The target is a DUF5063 domain-containing protein from Sporolactobacillus.

Target sequence: MEDKANSFYKTAETFCNFVDLLEEYNSDSVYEELLKKLLSIYREGLYLPQVDSDTDIKYPESREISCPKINIMKYDTYWEVFNSYHFKKPIQGSLIDDIKNIYMELKKGEYYYQLQQFSEAIWQWKFGFETHWGLHAIEAIRALHSLIFIELYLKDEM

Starting minibinder: SDDDKVSLRINGDGSVTIQLGNDKKDVNLSENVVVDVETDSDKAIKELVELAKEKLEDKVDSIRVVVGKKSKKRFKVRVIIDVDPDDED

Structure prediction before any mutation:
Amino acid sequence: MEDKANSFYKTAETFCNFVDLLEEYNSDSVYEELLKKLLSIYREGLYLPQVDSDTDIKYPESREISCPKINIMKYDTYWEVFNSYHFKKPIQGSLIDDIKNIYMELKKGEYYYQLQQFSEAIWQWKFGFETHWGLHAIEAIRALHSLIFIELYLKDEM
Amino acid sequence: SDDDKVSLRINGDGSVTIQLGNDKKDVNLSENVVVDVETDSDKAIKELVELAKEKLEDKVDSIRVVVGKKSKKRFKVRVIIDVDPDDED
């Protein structure tokens, strides 16, 4: 279990360290780097095992995870489909919101990882992947593909 | 025992209070919300699912109650509420 937790932690740490730098980011390369990081963490989320965990250690309610200010320049909002299997109008998504939700969920699992509670760390990451941050990641990936290879490409041709 | 106490209430200011046993959470429906609570009671989980459907299903775009089994007697219940900003009346 420790080896699987270590593997995911390395990718999660890489993602969170990149997010920590986004406040000062001022290059259009941010979108492609974010896309690469999201693809890596999403893939590792798929490979997380289903595990049981029975720790008495609780995440402290007073612990607040401070997500840094996120500078993604000027392309934050996009159109998304709320539920892919139900017909409804598009809703507004946000890359900043996606990144914050992923960051916060990864940091919760990292808390347990740092306490060497490896089954709990994996459980938290996998449950969050299936129910919350995984969707944010895949929505952001789709939006970034469109931004990088369609929208920005078209504006450069004009 | 009072540890099976379950309630879901829509407050006068539009916020929602969710209670499982002694664990109580207040959330604002003006934005998307994720609420986590822990319980050891299958009964409390089923009651919360029914209360969420009864009280919230027609007031939000989506409500999902998902249950993660941590061990034989330990569950995490996650309530995910999605709100369309255009549905404010």

All structures and outcomes here are computed predictions, and none has been tested experimentally.

## Candidate 1: two lysines

What happens with K70H+K76W, in binder strands 5 and 6? Predicted binding is weaker, and the complex cannot be modelled reliably. Lys70 had paired backbones with target Ser53, formed a salt bridge with Glu120 and rested against Trp123. Lys76 had lain against target Trp123 and Phe127 and hydrogen-bonded to Gln124. Lost charge or added ring bulk could be responsible, but the edits cannot be separated.

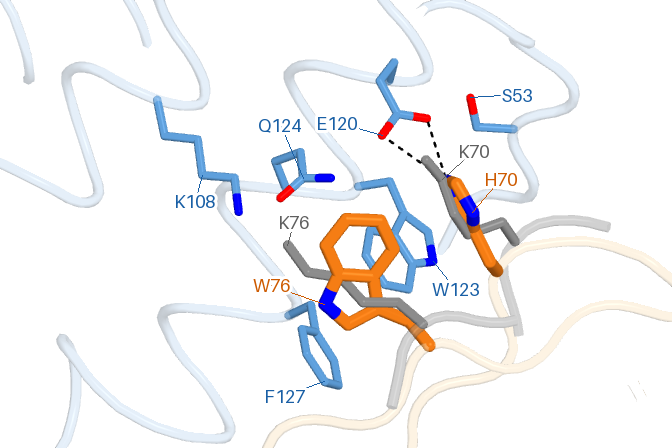
K70H+K76W near target Ser53, Glu120, Trp123, Gln124 and Phe127, with old side chains gray, new ones orange and target residues blue. Here and below, any dashes link polar atoms that lie close in one sampled model; the text goes by what most predictions agree on, which may be fewer bonds.

## Candidate 2: position 69

How does K69R, in strand 5, compare? It scores level with the running best, which stays. Either residue hydrogen-bonds to target Trp123 through its own backbone, so the side chain may matter little. A new salt bridge from binder Glu38 to target Lys58 brings no evident benefit.

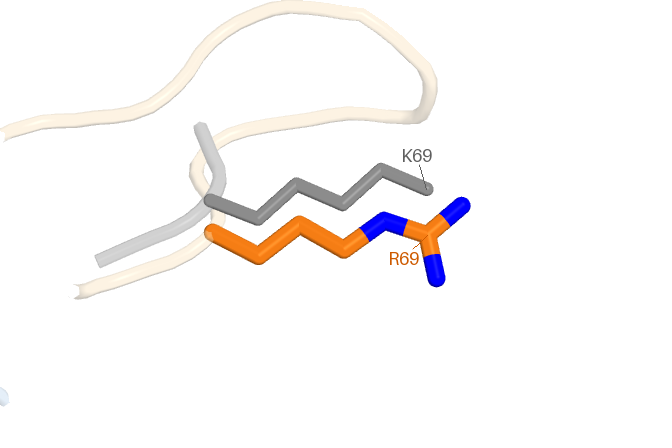
K69R, with no target residue near enough to draw.

## Candidate 3: position 61

What does D61M do in strand 5? Predicted binding weakens. Asp61 touched target Phe82, and the hydrophobic methionine reaches Ile91 as well. Elsewhere, binder Lys72 gains bonds to target Asp54 and Asp56, but Lys70 loses Ser53, Glu120 and Trp123, and binder Glu31 nears the like-charged target Asp97. These distant changes may outweigh the local gain.

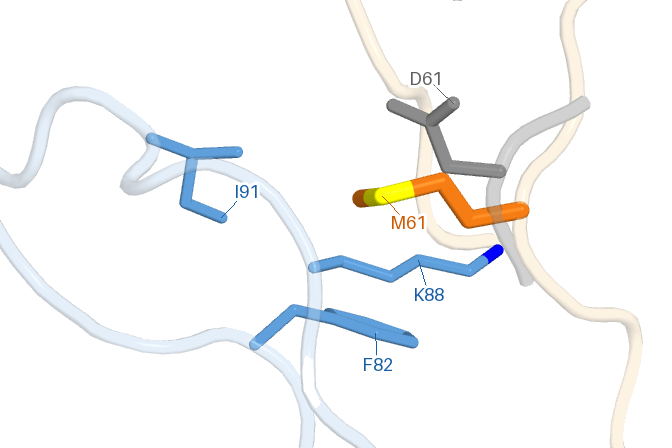
D61M with target Phe82, Lys88 and Ile91.

## Candidate 4: position 66

And V66F, also in strand 5? This candidate is expected to be a stronger binder and becomes the running best. Phenylalanine meets the same target residues as valine did, Phe127 and Thr131. Its broad aromatic ring probably covers this helical patch more fully.

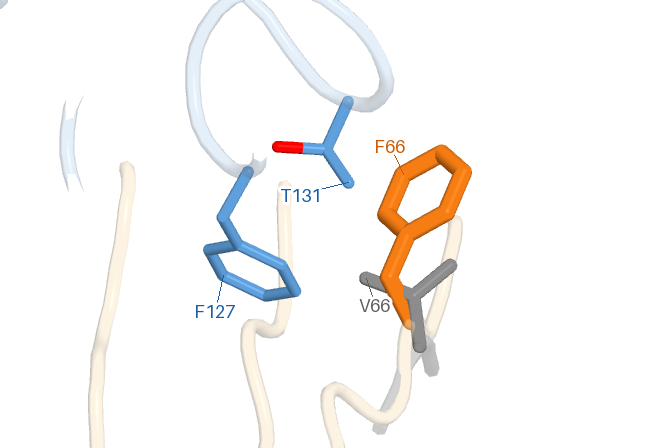
V66F beside target Phe127 and Thr131.

## Candidate 5: position 74

Does R74K, in strand 6, make a difference? Predicted binding is essentially unchanged, and the edit is set aside. Arginine formed salt bridges with target Asp54 and Asp56 and a hydrogen bond to the Thr55 backbone. Lysine keeps all but the Asp56 link, suggesting that either positive side chain suits this acidic loop.

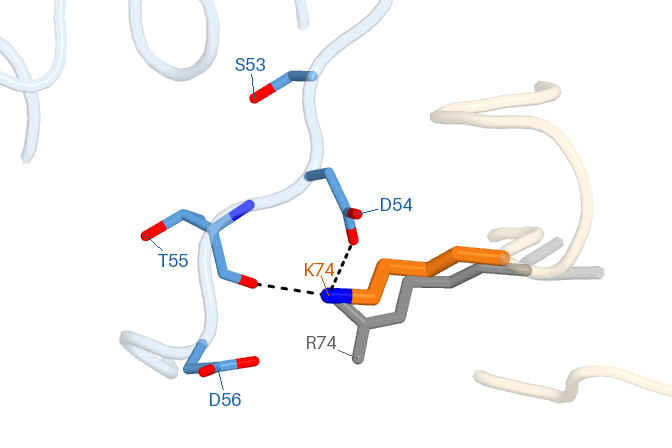
R74K by the target loop from Ser53 to Asp56.

## Candidate 6: two aspartates

How does D36V+D61N, in strands 4 and 5, fare? It scores far below the running best, with no dependable placement on the target. Binder Asp36 had a salt bridge to target Lys108, while Asp61 only grazed Lys88. Valine cannot form that bridge, a plausible cause, although both edits remove a negative charge and neither is tried alone.

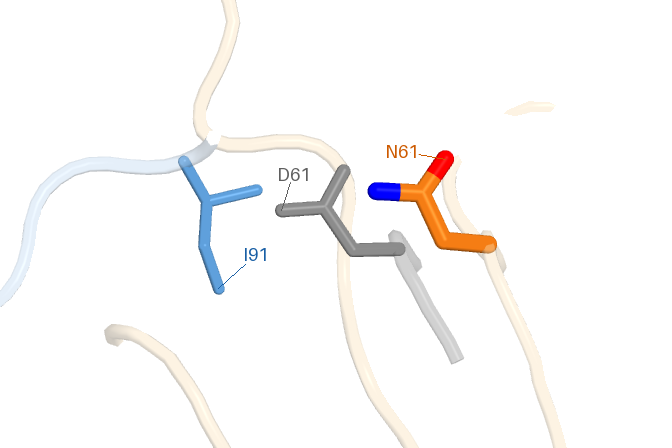
The D61N edit with target Ile91.

## Candidate 7: positions 62 and 76

What comes of S62M+K76Q, in strands 5 and 6? The pair scores about even with the running best and is not kept. Met62 only brushes target Phe82, where serine sat snugly. Gln76 preserves lysine's contacts with target Trp123, Phe127 and Gln124 without placing a positive charge near Lys108. Meanwhile, binder Lys25 and Arg74 lose their salt bridges to target Glu61 and Asp56, so gains and losses may cancel.

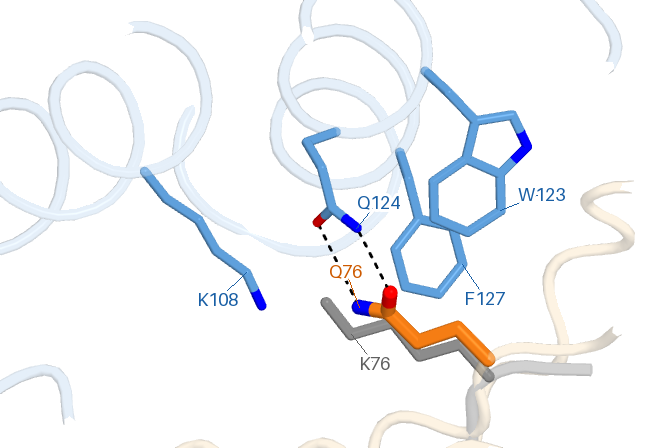
The K76Q edit among target Lys108, Trp123, Gln124 and Phe127.

## Candidate 8: position 78

What is the effect of R78Y, in strand 6? Predicted binding is much weaker, and the binder's position becomes uncertain. Although close to the like-charged target Lys108, Arg78 formed a salt bridge with Glu105, lay along Phe127 and hydrogen-bonded to Thr131. Tyrosine lacks the charge and flexible reach that probably make this combination possible.

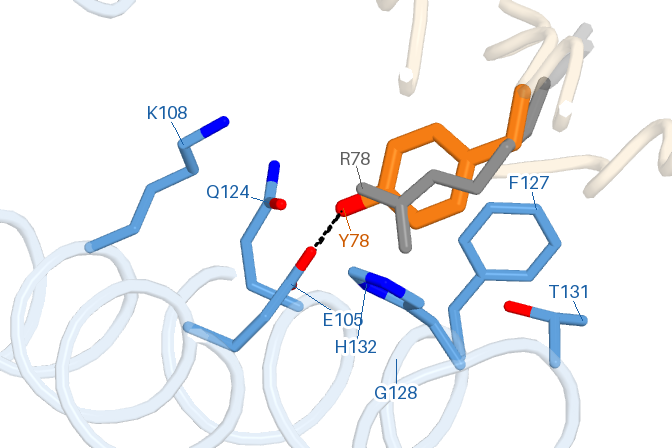
R78Y with target Glu105, Lys108, Phe127 and Thr131.

## Candidate 9: position 62

Where does S62T, in strand 5, land? It scores much like the running best, so serine stays. Threonine keeps a hydroxyl and adds a methyl group, yet makes only glancing contact with target Phe82. Extra bulk here seems to offer little.

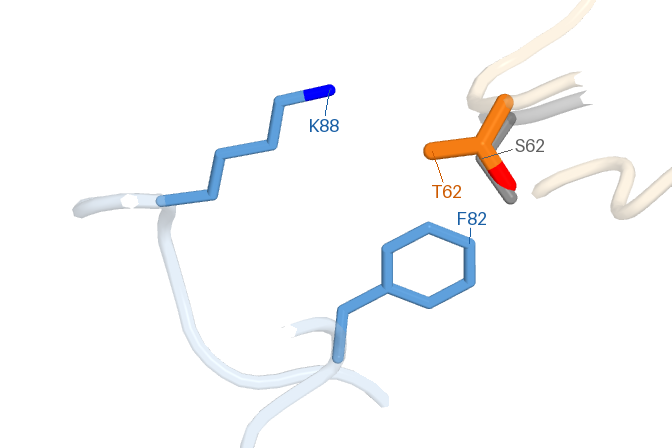
S62T near target Phe82 and Lys88.

## Candidate 10: position 71

What about S71I, in strand 5? The result is expected to be a weaker binder. Serine touched target Asp54, and isoleucine also reaches Asp52 and Ser53. However, binder Lys70 loses its backbone pairing with Ser53, and Arg74 its hydrogen bond to Thr55. A bulky hydrophobic group may disturb the fit against this polar loop.

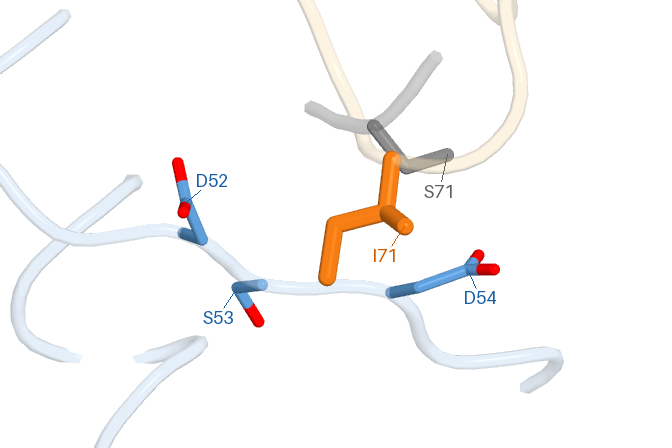
S71I against target Asp52, Ser53 and Asp54.

## Candidate 11: positions 74 and 76

How does R74K+K76Q perform in strand 6? Predicted binding is stronger, and both edits join the running best. Lys74 holds target Asp54 and Thr55, though not Asp56. Gln76 retains the contacts with Trp123, Phe127 and Gln124 while removing the charge near target Lys108. Since R74K alone was neutral, relief of that repulsion is a reasonable explanation. K76Q brought no net gain alongside S62M, however, so its benefit may depend on the accompanying edit.

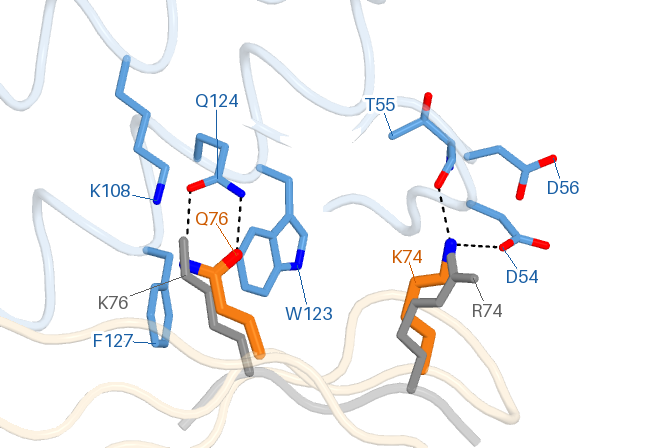
R74K+K76Q with target Asp54, Thr55, Asp56, Lys108, Trp123, Gln124 and Phe127.

## Candidate 12: position 68

What follows from G68A, in strand 5? It scores below the running best. Glycine skimmed target Trp123 and Phe127. Alanine presses against both, and binder Gln76 loses its hydrogen bond to target Gln124. Even a methyl group may crowd this spot.

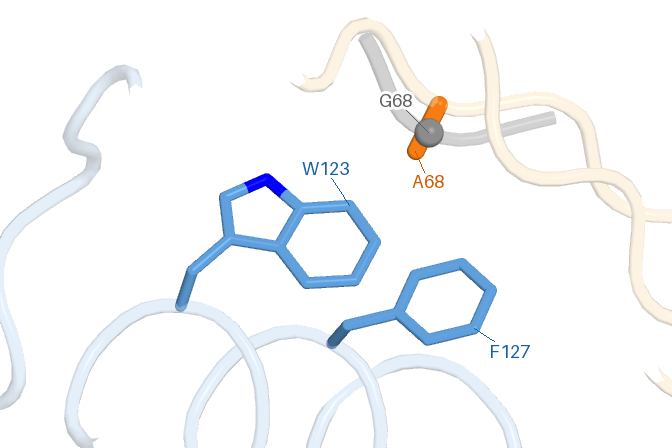
G68A next to target Trp123 and Phe127.

## Candidate 13: position 78 again

How does the design respond to R78G, in strand 6? Predicted binding becomes far weaker. Arginine's bonds to target Glu105 and Thr131 vanish, leaving a faint touch on Phe127. Escaping the repulsion from Lys108 does not compensate. With both a ring and no side chain faring badly, arginine's own interactions appear to be what counts.

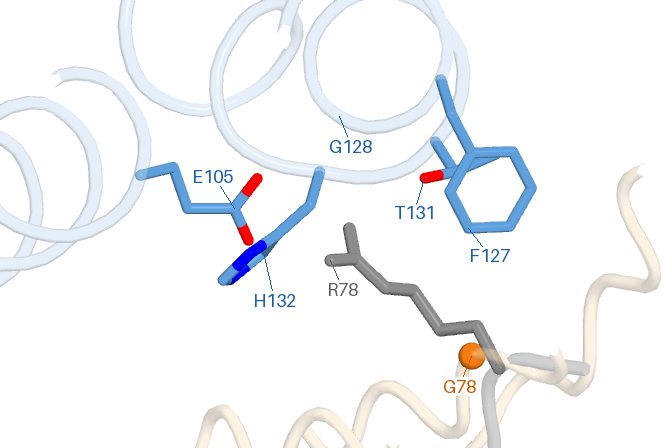
R78G with target Glu105, Phe127, Thr131 and His132.

## Candidate 14: position 33

Does V33A, in strand 4, change anything? It scores above the running best and takes its place. Neither valine nor the smaller alanine touches the target consistently, so the contacts do not explain the gain.

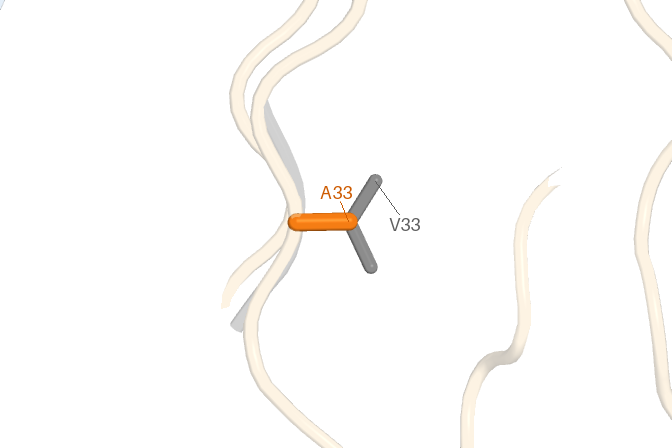
V33A, with no target residue within drawing range.

## Candidate 15: positions 74 and 76 again

What does K74L+Q76M do in strand 6? This candidate is expected to bind more weakly. In the running best, Lys74 engages target Asp54, Thr55 and, once again, Asp56, whereas leucine loses touch with the loop. Met76 still lies against target Trp123 and Phe127 but lacks glutamine's hydrogen bond to Gln124. Both hydrophobic replacements sacrifice polar bonds, and either could account for the decline.

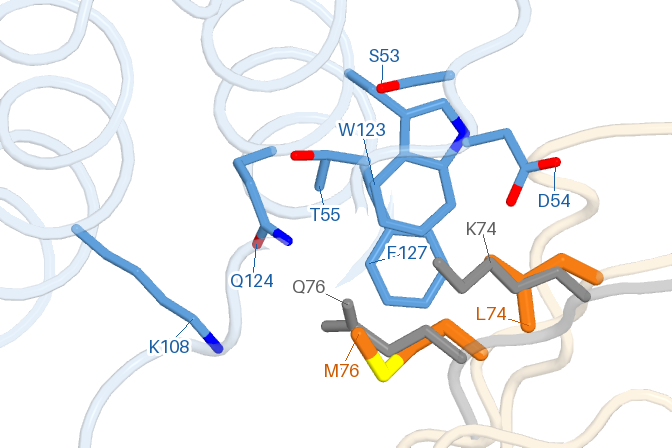
K74L+Q76M near target Asp54, Thr55, Trp123, Gln124 and Phe127.

## Candidate 16: positions 37 and 58

How does V37L+D58P, in strand 4 and helix 1, compare? Predicted binding is stronger, and the pair is carried forward. Neither position has a lasting target contact before or after. An effect on the binder's own fold is possible, but the contacts offer no explanation, and neither edit can be credited alone.

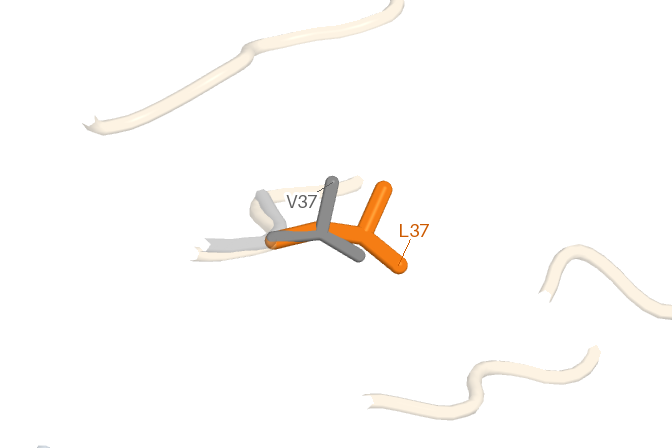
The V37L edit, with no target residue close enough to show.

## The resulting design

The overall best carries V33A+V37L+D58P+V66F+R74K+K76Q. It scores far above the starting design, and its interface is modelled with confidence.

Final sequence: SDDDKVSLRINGDGSVTIQLGNDKKDVNLSENAVVDLETDSDKAIKELVELAKEKLEPKVDSIRVFVGKKSKKKFQVRVIIDVDPDDED

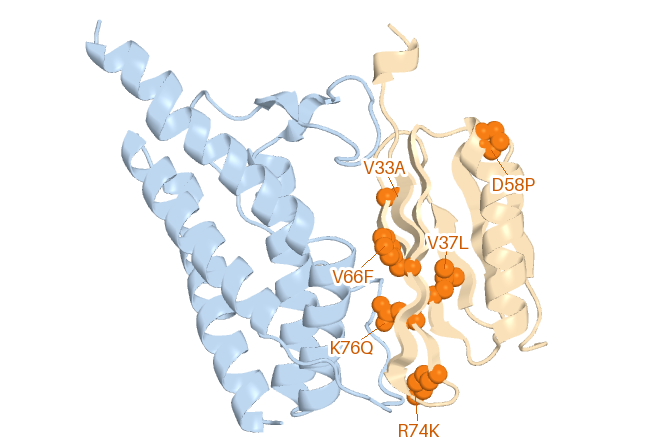
The whole final complex, with the target pale blue, the binder pale orange and side chains that differ from the start as orange spheres.

## What this target wants

On the target's helical surface from Trp123 to Thr131, the predictions favor an aromatic ring at binder position 66 and glycine at 68. They strongly favor arginine at 78, reaching target Glu105, Phe127 and Thr131. At 76, a neutral hydrogen-bonding side chain such as glutamine suits the neighborhood of target Gln124 and Lys108, at least when paired with binder Lys74.

At the target's acidic loop, they favor lysine or arginine at binder position 74 and a small polar residue at 71. Binder Lys70, linking target Ser53, Glu120 and Trp123, and binder Asp36, facing target Lys108, look worth keeping, though neither was edited alone. Positions 62 and 69 tolerate the replacements tried, and the edits retained at 33, 37 and 58 make no direct contribution to the modelled contacts.

The predictions discourage replacing Arg78, making 74 and 76 hydrophobic together, and adding hydrophobic bulk at 61, 68 or 71, where each gain in local contact came with lost polar bonds elsewhere.